Student: What surface of the target does this antibody Fv cover?

Tutor: The target is an HTH araC/xylS-type domain-containing protein from Eubacteriales. The Fv lies across a mostly helical patch and its neighboring loops, a mix of charged, polar and hydrophobic side chains. All the structures and binding effects here come from calculation rather than experiment.

Student: The target sequence is: MVLDFADRMSRIRQGEKPTQLTISVSNYVRRHISEKISVEDIAKELFMSRPYLSAKFSHEAGMSLTDFILKQKTEEAKRLLRYSDKSAAAISSYLGFSSQSHFSRVFRKYSGKTPAEYRDKYQR

And the starting binder is: VH: QVQLQESGPGLVKPSQTLSLTCTVSGYSITGRYLWNWIRQHPGKGLEWIGYILGEGLTSYNPSLKSRVTISRDTSKNQFSLKLSSVTAADTAVYYCARLGYTFDYWGQGTLVTVSS VL: DVVMTQSPLSLPVTLGQPASISCRSSQSLLDSDGYIYLEWFQQRPGQSPRLLIYGVSNRASGVPDRFSGSGSGTDFTLKISRVEAEDVGVYYCYQHDGLTGTFGQGTKLEIK

Folding the sequences together gives this model.
């Protein structure tokens, strides 16, 4: 996974190269996708203050660190809604959300649909 | 001990550029923190103006962005604010601050009056 | 842009009694763990602001335990369990998303 990601990024010819910070954060999020992800723990691992990490990531990645994390979790939620029968509550818990209501708001924000609407349309 | 101190003219005429410098002692501005400018209008609340990172990246309040420049001079351990085309509405106490994690450090603030 | 709205804007309190200050954001501020970059600052008369609470509920260094923060999503609260004379001042909530910061209007706490 990490090697495959780094390999693909090194072969990209579009010109924009990911920073070491962007790579490190992306890898952390992937490893911990099914857990609660703490921005403070990322900052601690990278020897940065939380505000500095958030600022630097936003400049380098073109999106907020929080948006990046939630977008990645939303993509995983889409997979679970399409390929499993897990309830929205179970998916919320699996992805480390503090509440189902938070999960539902996040999912609608990044997918445009409620979890139920998304499953109804796309389940396989 | 980390200290921040604002300096610059206390009186600026309308349409001119407000220019302030924050001198930092006890810590390098190239450290991994945000170096902020914040202002407070007379009898009113705080307004975030913008920050600069030690490597020179900046971000500004969208309502002020067209008139704001924040810069740094690492050899003097200073960062500066320029606000162009000022009006009486820009009269405020201006603070520099290192905002972060479990501590913050603020300058004492400097009043800048915009008046003809 | 995120708008931070505080209430009340003026809060007279009897010494020794509790105080509660509300802050509402125009957008959800939750991060991936259900908490946000929501901070509370205190500005005593004639002084620069200082950090009281970071990360919704964590007291900054040197802040007495009579101060506590709570909330989630768009609704946040700062509480003072027993107001002391030194607590007079203006209290601000603040959010920062990595690119921009926004203060609430401030709540002036005074002893009646």

Tutor: Numbering runs sequentially along each chain, without an antibody scheme. Binder residues are marked heavy-chain or light-chain, and all others belong to the target.

Student: The first design changes Y to D at heavy-chain position 101 and Y to N at light-chain position 37. The former tyrosine rests against E40 and R50, and the latter hydrogen-bonds to R50 and S54. What happens?

Tutor: Computed binding goes up, and this becomes the baseline, the design that later mutations build on and are compared with. Heavy-chain D101 touches S49 and R50 and hydrogen-bonds to the R50 backbone, while light-chain N37 has no steady contact. A small acidic residue may suit the positive R50, but neither mutation can be credited alone.

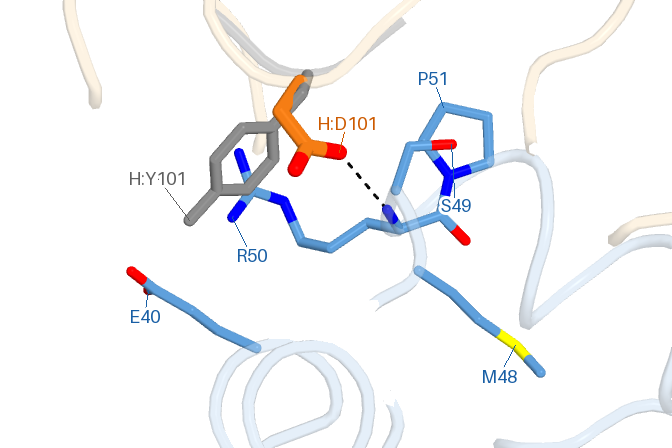
Y to D at heavy-chain position 101 near target E40, S49 and R50, with the old side chain gray, the new one orange and target residues blue. Only one of the repeated predictions is pictured each time, with dashes for its possible hydrogen bonds; the description keeps to bonds found in a majority of the models.

Student: Heavy-chain R32 hydrogen-bonds to the backbone of L46 and F47 and lies against M48 and Y52, while light-chain D31 touches H102. What about R to M at heavy-chain position 32, with D to T at light-chain position 31?

Tutor: The calculation disfavors the pair. Methionine still meets M48 and Y52, and threonine touches T66 while its backbone bonds to H102. Methionine's side chain cannot donate hydrogen bonds to L46 and F47, which may contribute.

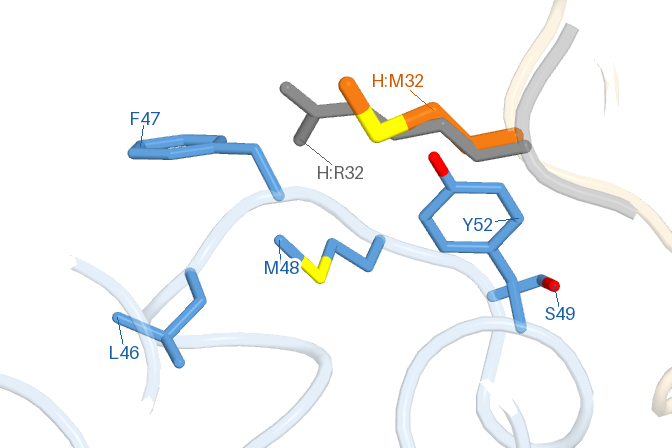
R to M at heavy-chain position 32, beside target L46, F47, M48 and Y52.

Student: Suppose that arginine changes differently, R to W at heavy-chain position 32, along with D to S at light-chain position 97, where aspartate only grazes S58 and S64.

Tutor: Computed binding goes down. Tryptophan lies against F47, M48 and Y52 without arginine's bonds to L46 and F47, and serine finds no lasting partner. Either mutation could be responsible.

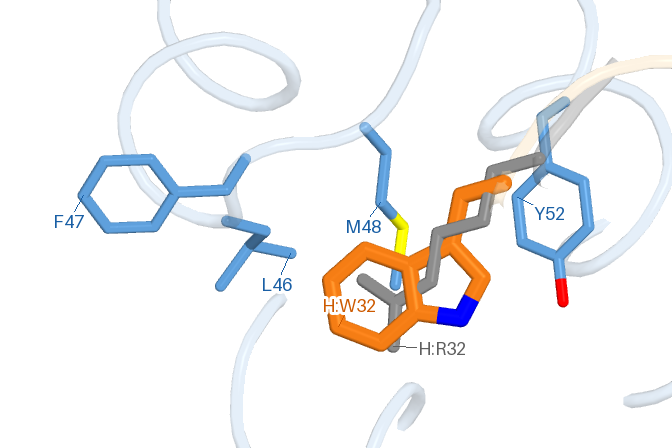
R to W at heavy-chain position 32, with target L46, F47, M48 and Y52.

Student: And R to W at heavy-chain position 32 by itself?

Tutor: It is also disfavored by the calculation, so tryptophan alone is enough to do harm. It covers the same residues, again without those hydrogen bonds, and heavy-chain E55 stops resting against Y52. The bulky ring may fit this edge poorly.

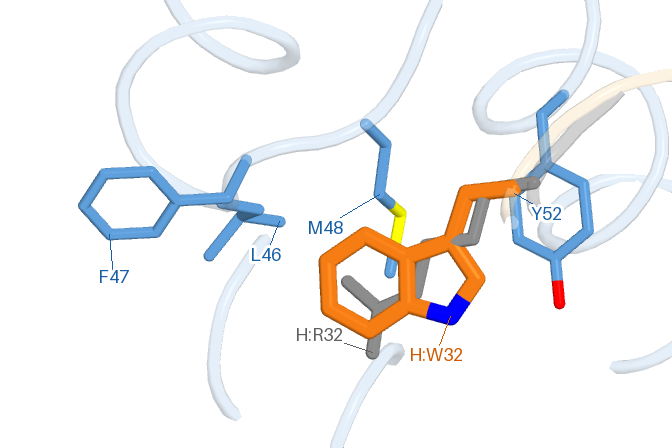
The lone mutation R to W at heavy-chain position 32, near target F47, M48 and Y52.

Student: How about R to F at heavy-chain position 32, plus Y to F at light-chain position 35? That tyrosine touches V39 and hydrogen-bonds to R50.

Tutor: Computed binding is about level, and the baseline stays. Heavy-chain F32 contacts M48 and Y52, with backbone bonding to S49, and light-chain F35 leans on R50. Arginine's bonds to L46 and F47 are therefore dispensable in this pairing, and the fit of the replacement may matter as well.

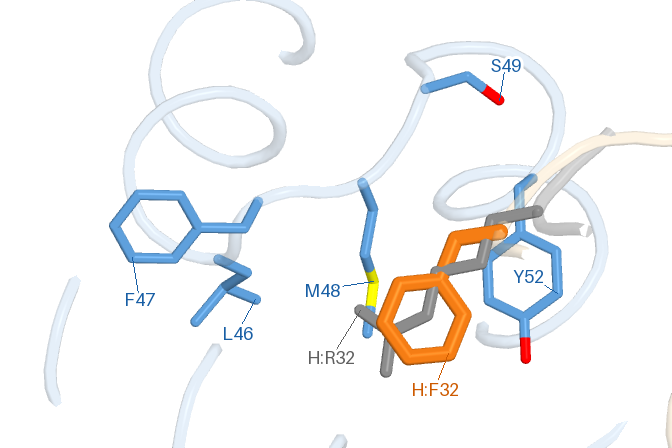
R to F at heavy-chain position 32, alongside target M48, S49 and Y52.

Student: Heavy-chain T58 just brushes H59. What does T to W at heavy-chain position 58 do?

Tutor: The calculation shows little difference, so it is not kept. Tryptophan reaches V2, and its backbone hydrogen-bonds to H59. These contacts may be too peripheral to add much.

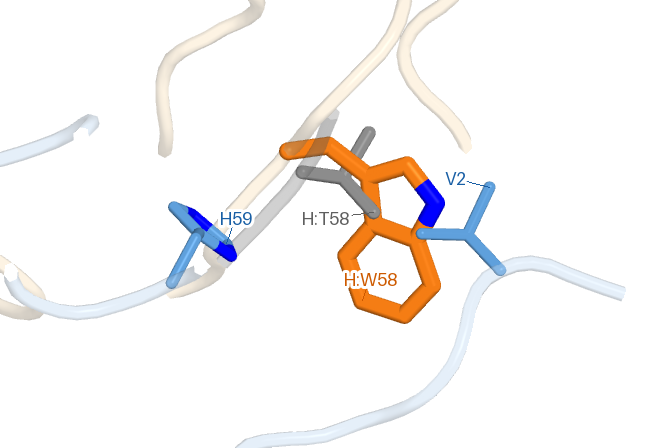
T to W at heavy-chain position 58, with target V2 and H59.

Student: Next come Y to G at heavy-chain position 33 and D to Y at heavy-chain position 101. Both old residues touch S49, and the aspartate also bonds to the R50 backbone.

Tutor: Computed binding goes down sharply. The binder cannot be placed reliably, so there are no new contacts to interpret. Glycine removes an aromatic ring and may loosen its loop, while tyrosine removes a negative charge near R50, but their effects cannot be separated.

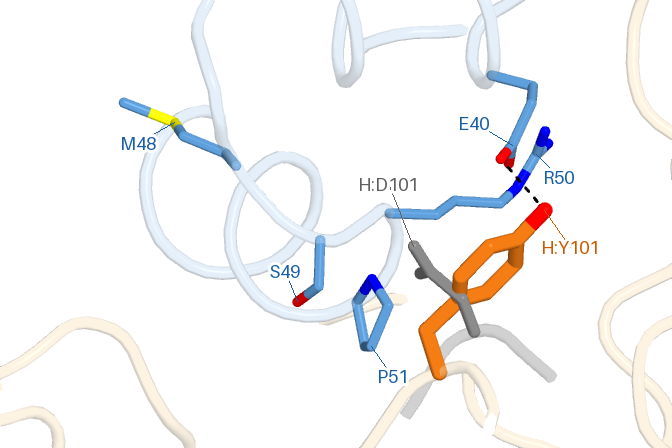
D to Y at heavy-chain position 101, near target E40, S49 and R50.

Student: Heavy-chain E55 hydrogen-bonds to Y52 and forms a salt bridge with K56. What follows from E to D at heavy-chain position 55, with D to L at light-chain position 31, beside H102?

Tutor: Computed binding holds roughly steady, leaving the baseline in place. The binder shifts. Heavy-chain D55 keeps the salt bridge but loses Y52 and sits near the like-charged E60, while light-chain L31 meets T66. New bonds from light-chain S32 and light-chain D33 to the target backbone may offset the loss.

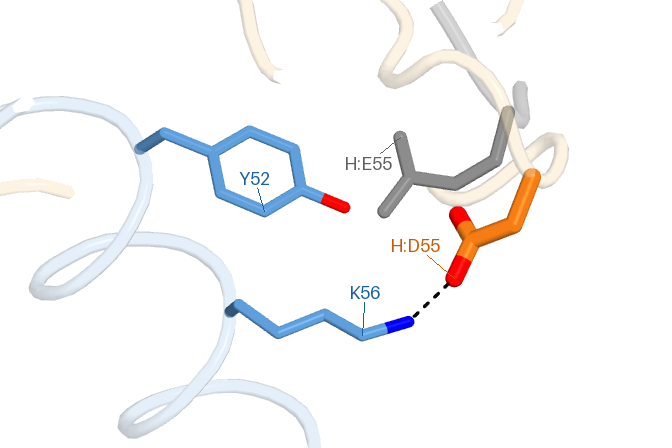
E to D at heavy-chain position 55, facing target Y52 and K56.

Student: What if that glutamate changes from E to P at heavy-chain position 55, together with Y to H at light-chain position 35, the tyrosine against V39 and R50?

Tutor: That design is disfavored by the calculation. Proline hardly reaches Y52 or K56, and histidine keeps a hydrogen bond to R50 but loses V39. Since the aspartate design retains the K56 salt bridge and holds level, losing that bridge is a plausible cause, though proline may also strain the loop.

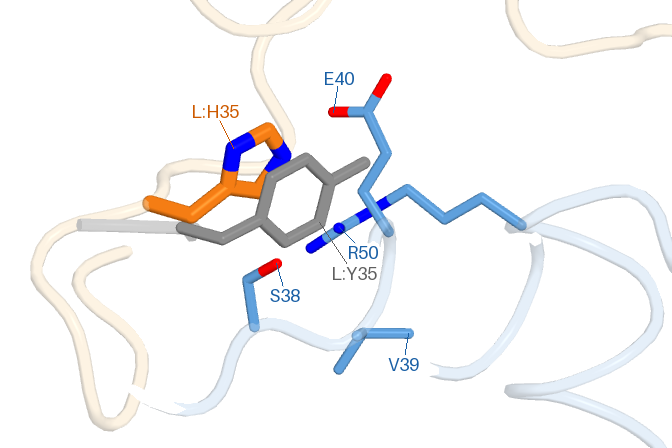
Y to H at light-chain position 35, near target V39, E40 and R50.

Student: Heavy-chain L57 sits against H59. How does L to Y at heavy-chain position 57 fare?

Tutor: The calculation favors it, and it joins the baseline. Tyrosine keeps the H59 contact and extends to E60, touching it and forming a hydrogen bond. This lone mutation earns the credit, probably because its ring preserves the packing while its hydroxyl reaches a partner that leucine cannot use.

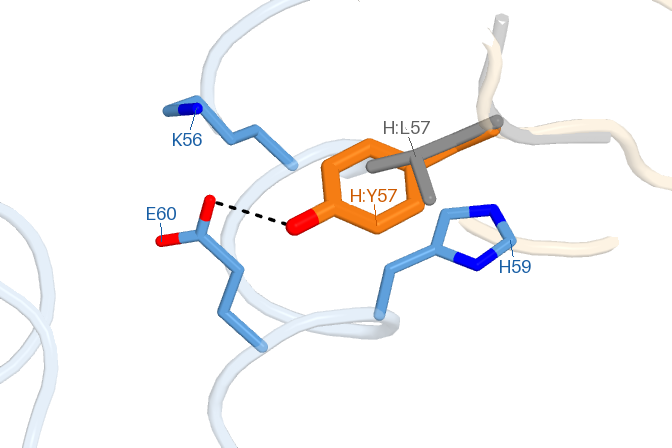
L to Y at heavy-chain position 57, beside target K56, H59 and E60.

Student: In this baseline, light-chain S32 skims K36, S98 and H102, and light-chain N37 hydrogen-bonds to R50. What about S to N at light-chain position 32 and N to D at light-chain position 37?

Tutor: Computed binding goes up, and both are carried forward. Light-chain N32 rests on T66, and light-chain D37 forms a salt bridge with R50. Heavy-chain L99 also gains P51, and the backbone of heavy-chain G100 bonds to S49. The charge pairing is a likely contributor, although it is not tested separately.

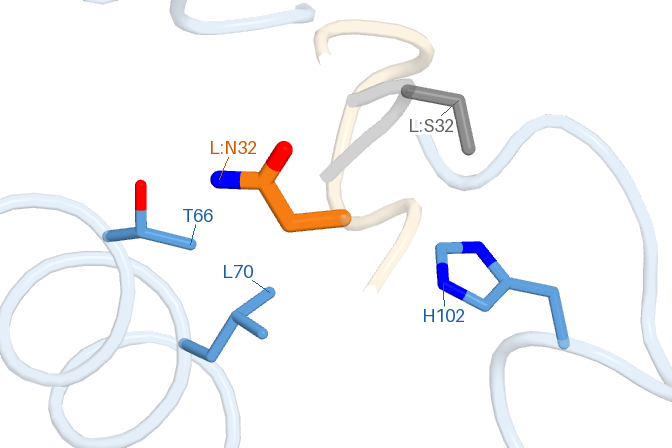
S to N at light-chain position 32 near target T66, L70 and H102, with the old binder laid onto the new pose.

Student: Heavy-chain Y51 lies against A55 and H59 and hydrogen-bonds to H59, while light-chain D33 bonds to K36 through its backbone. What comes of Y to K at heavy-chain position 51 and D to E at light-chain position 33?

Tutor: Together they send computed binding down. Glutamate preserves the bond to K36, but lysine only grazes A55. Heavy-chain L34 also loses A55, and heavy-chain L99 loses P51. The likelier cause is the missing ring, whose broad face a flexible lysine cannot reproduce.

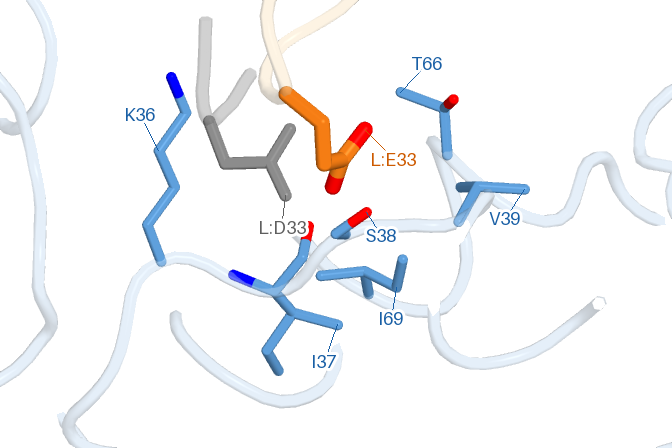
D to E at light-chain position 33, with target K36, I37, V39 and T66.

Student: Consider Y to H at heavy-chain position 57 and G to A at heavy-chain position 100. The tyrosine engages H59 and E60, and the glycine backbone bonds to S49.

Tutor: The calculation disfavors this design. Histidine keeps H59 but loses E60, and alanine makes only faint contact with S49. Histidine may be too short, and the added methyl may disturb the loop's close approach. Either could explain the drop.

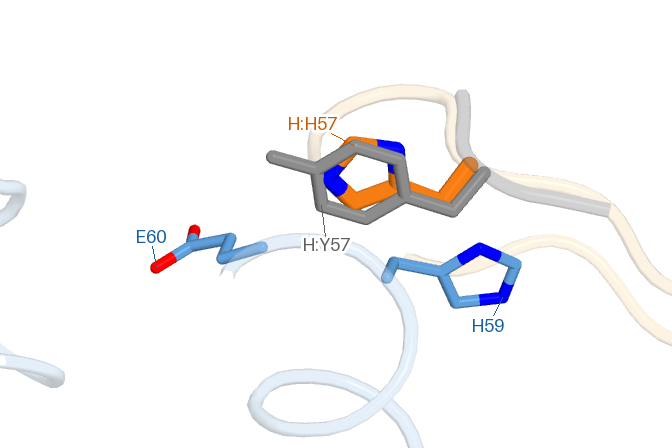
Y to H at heavy-chain position 57, beside target H59 and E60.

Student: And Y to E at heavy-chain position 51, replacing the ring against A55 and H59, with S to K at heavy-chain position 59, where serine scarcely meets H59?

Tutor: Computed binding goes down a long way. Glutamate just brushes A55, lysine skims S58 and H59, and light-chain contacts with P51 and S58 disappear. Both designs lacking heavy-chain Y51 do worse, suggesting that its ring and hydroxyl matter, though each carries another mutation.

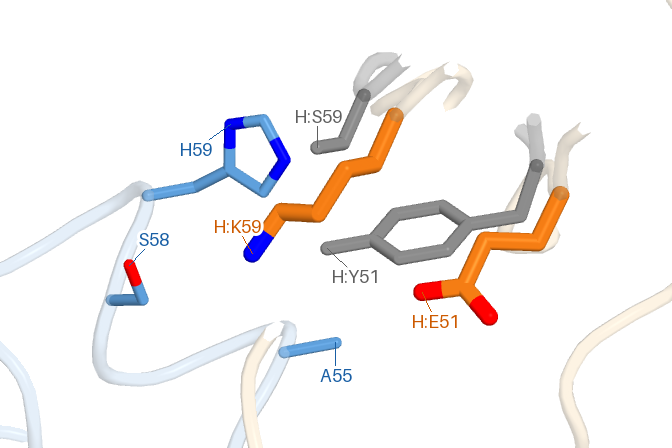
Y to E at heavy-chain position 51 and S to K at heavy-chain position 59, near target A55, S58 and H59.

Student: Which design comes out best overall?

Tutor: The one carrying heavy-chain Y57, heavy-chain D101, light-chain N32 and light-chain D37. Its computed binding is far above the start, and its predicted interface is moderately confident.

Its sequence is: VH: QVQLQESGPGLVKPSQTLSLTCTVSGYSITGRYLWNWIRQHPGKGLEWIGYILGEGYTSYNPSLKSRVTISRDTSKNQFSLKLSSVTAADTAVYYCARLGDTFDYWGQGTLVTVSS VL: DVVMTQSPLSLPVTLGQPASISCRSSQSLLDNDGYIDLEWFQQRPGQSPRLLIYGVSNRASGVPDRFSGSGSGTDFTLKISRVEAEDVGVYYCYQHDGLTGTFGQGTKLEIK

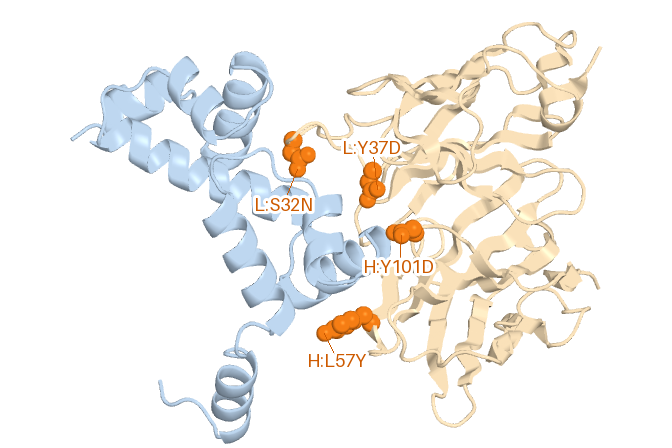
The final complex, with the target pale blue, the binder pale orange and side chains that differ from the start as orange spheres.

Student: So what does this target want from a binder?

Tutor: The predictions favor hydrogen-bonding aromatic rings along A55, H59 and E60, supplied by heavy-chain Y51 and, with the clearest evidence, heavy-chain Y57. Around R50 they favor small acidic side chains, heavy-chain D101 and light-chain D37, with heavy-chain G100 close to S49 and light-chain N32 on T66, although these lessons come from paired mutations. Heavy-chain leucines 34, 53 and 99 cover P51, Y52 and A55 between them, but are never varied. K56 appears to want an acid at heavy-chain position 55, and the stretch from L46 to Y52 suits heavy-chain R32, with phenylalanine tolerated in the pairing tried.

The calculation argues against tryptophan at heavy-chain position 32. Less certainly, it also warns against these heavy-chain choices: methionine at 32, glycine at 33, a charged residue at 51, proline at 55, histidine at 57 and alanine at 100.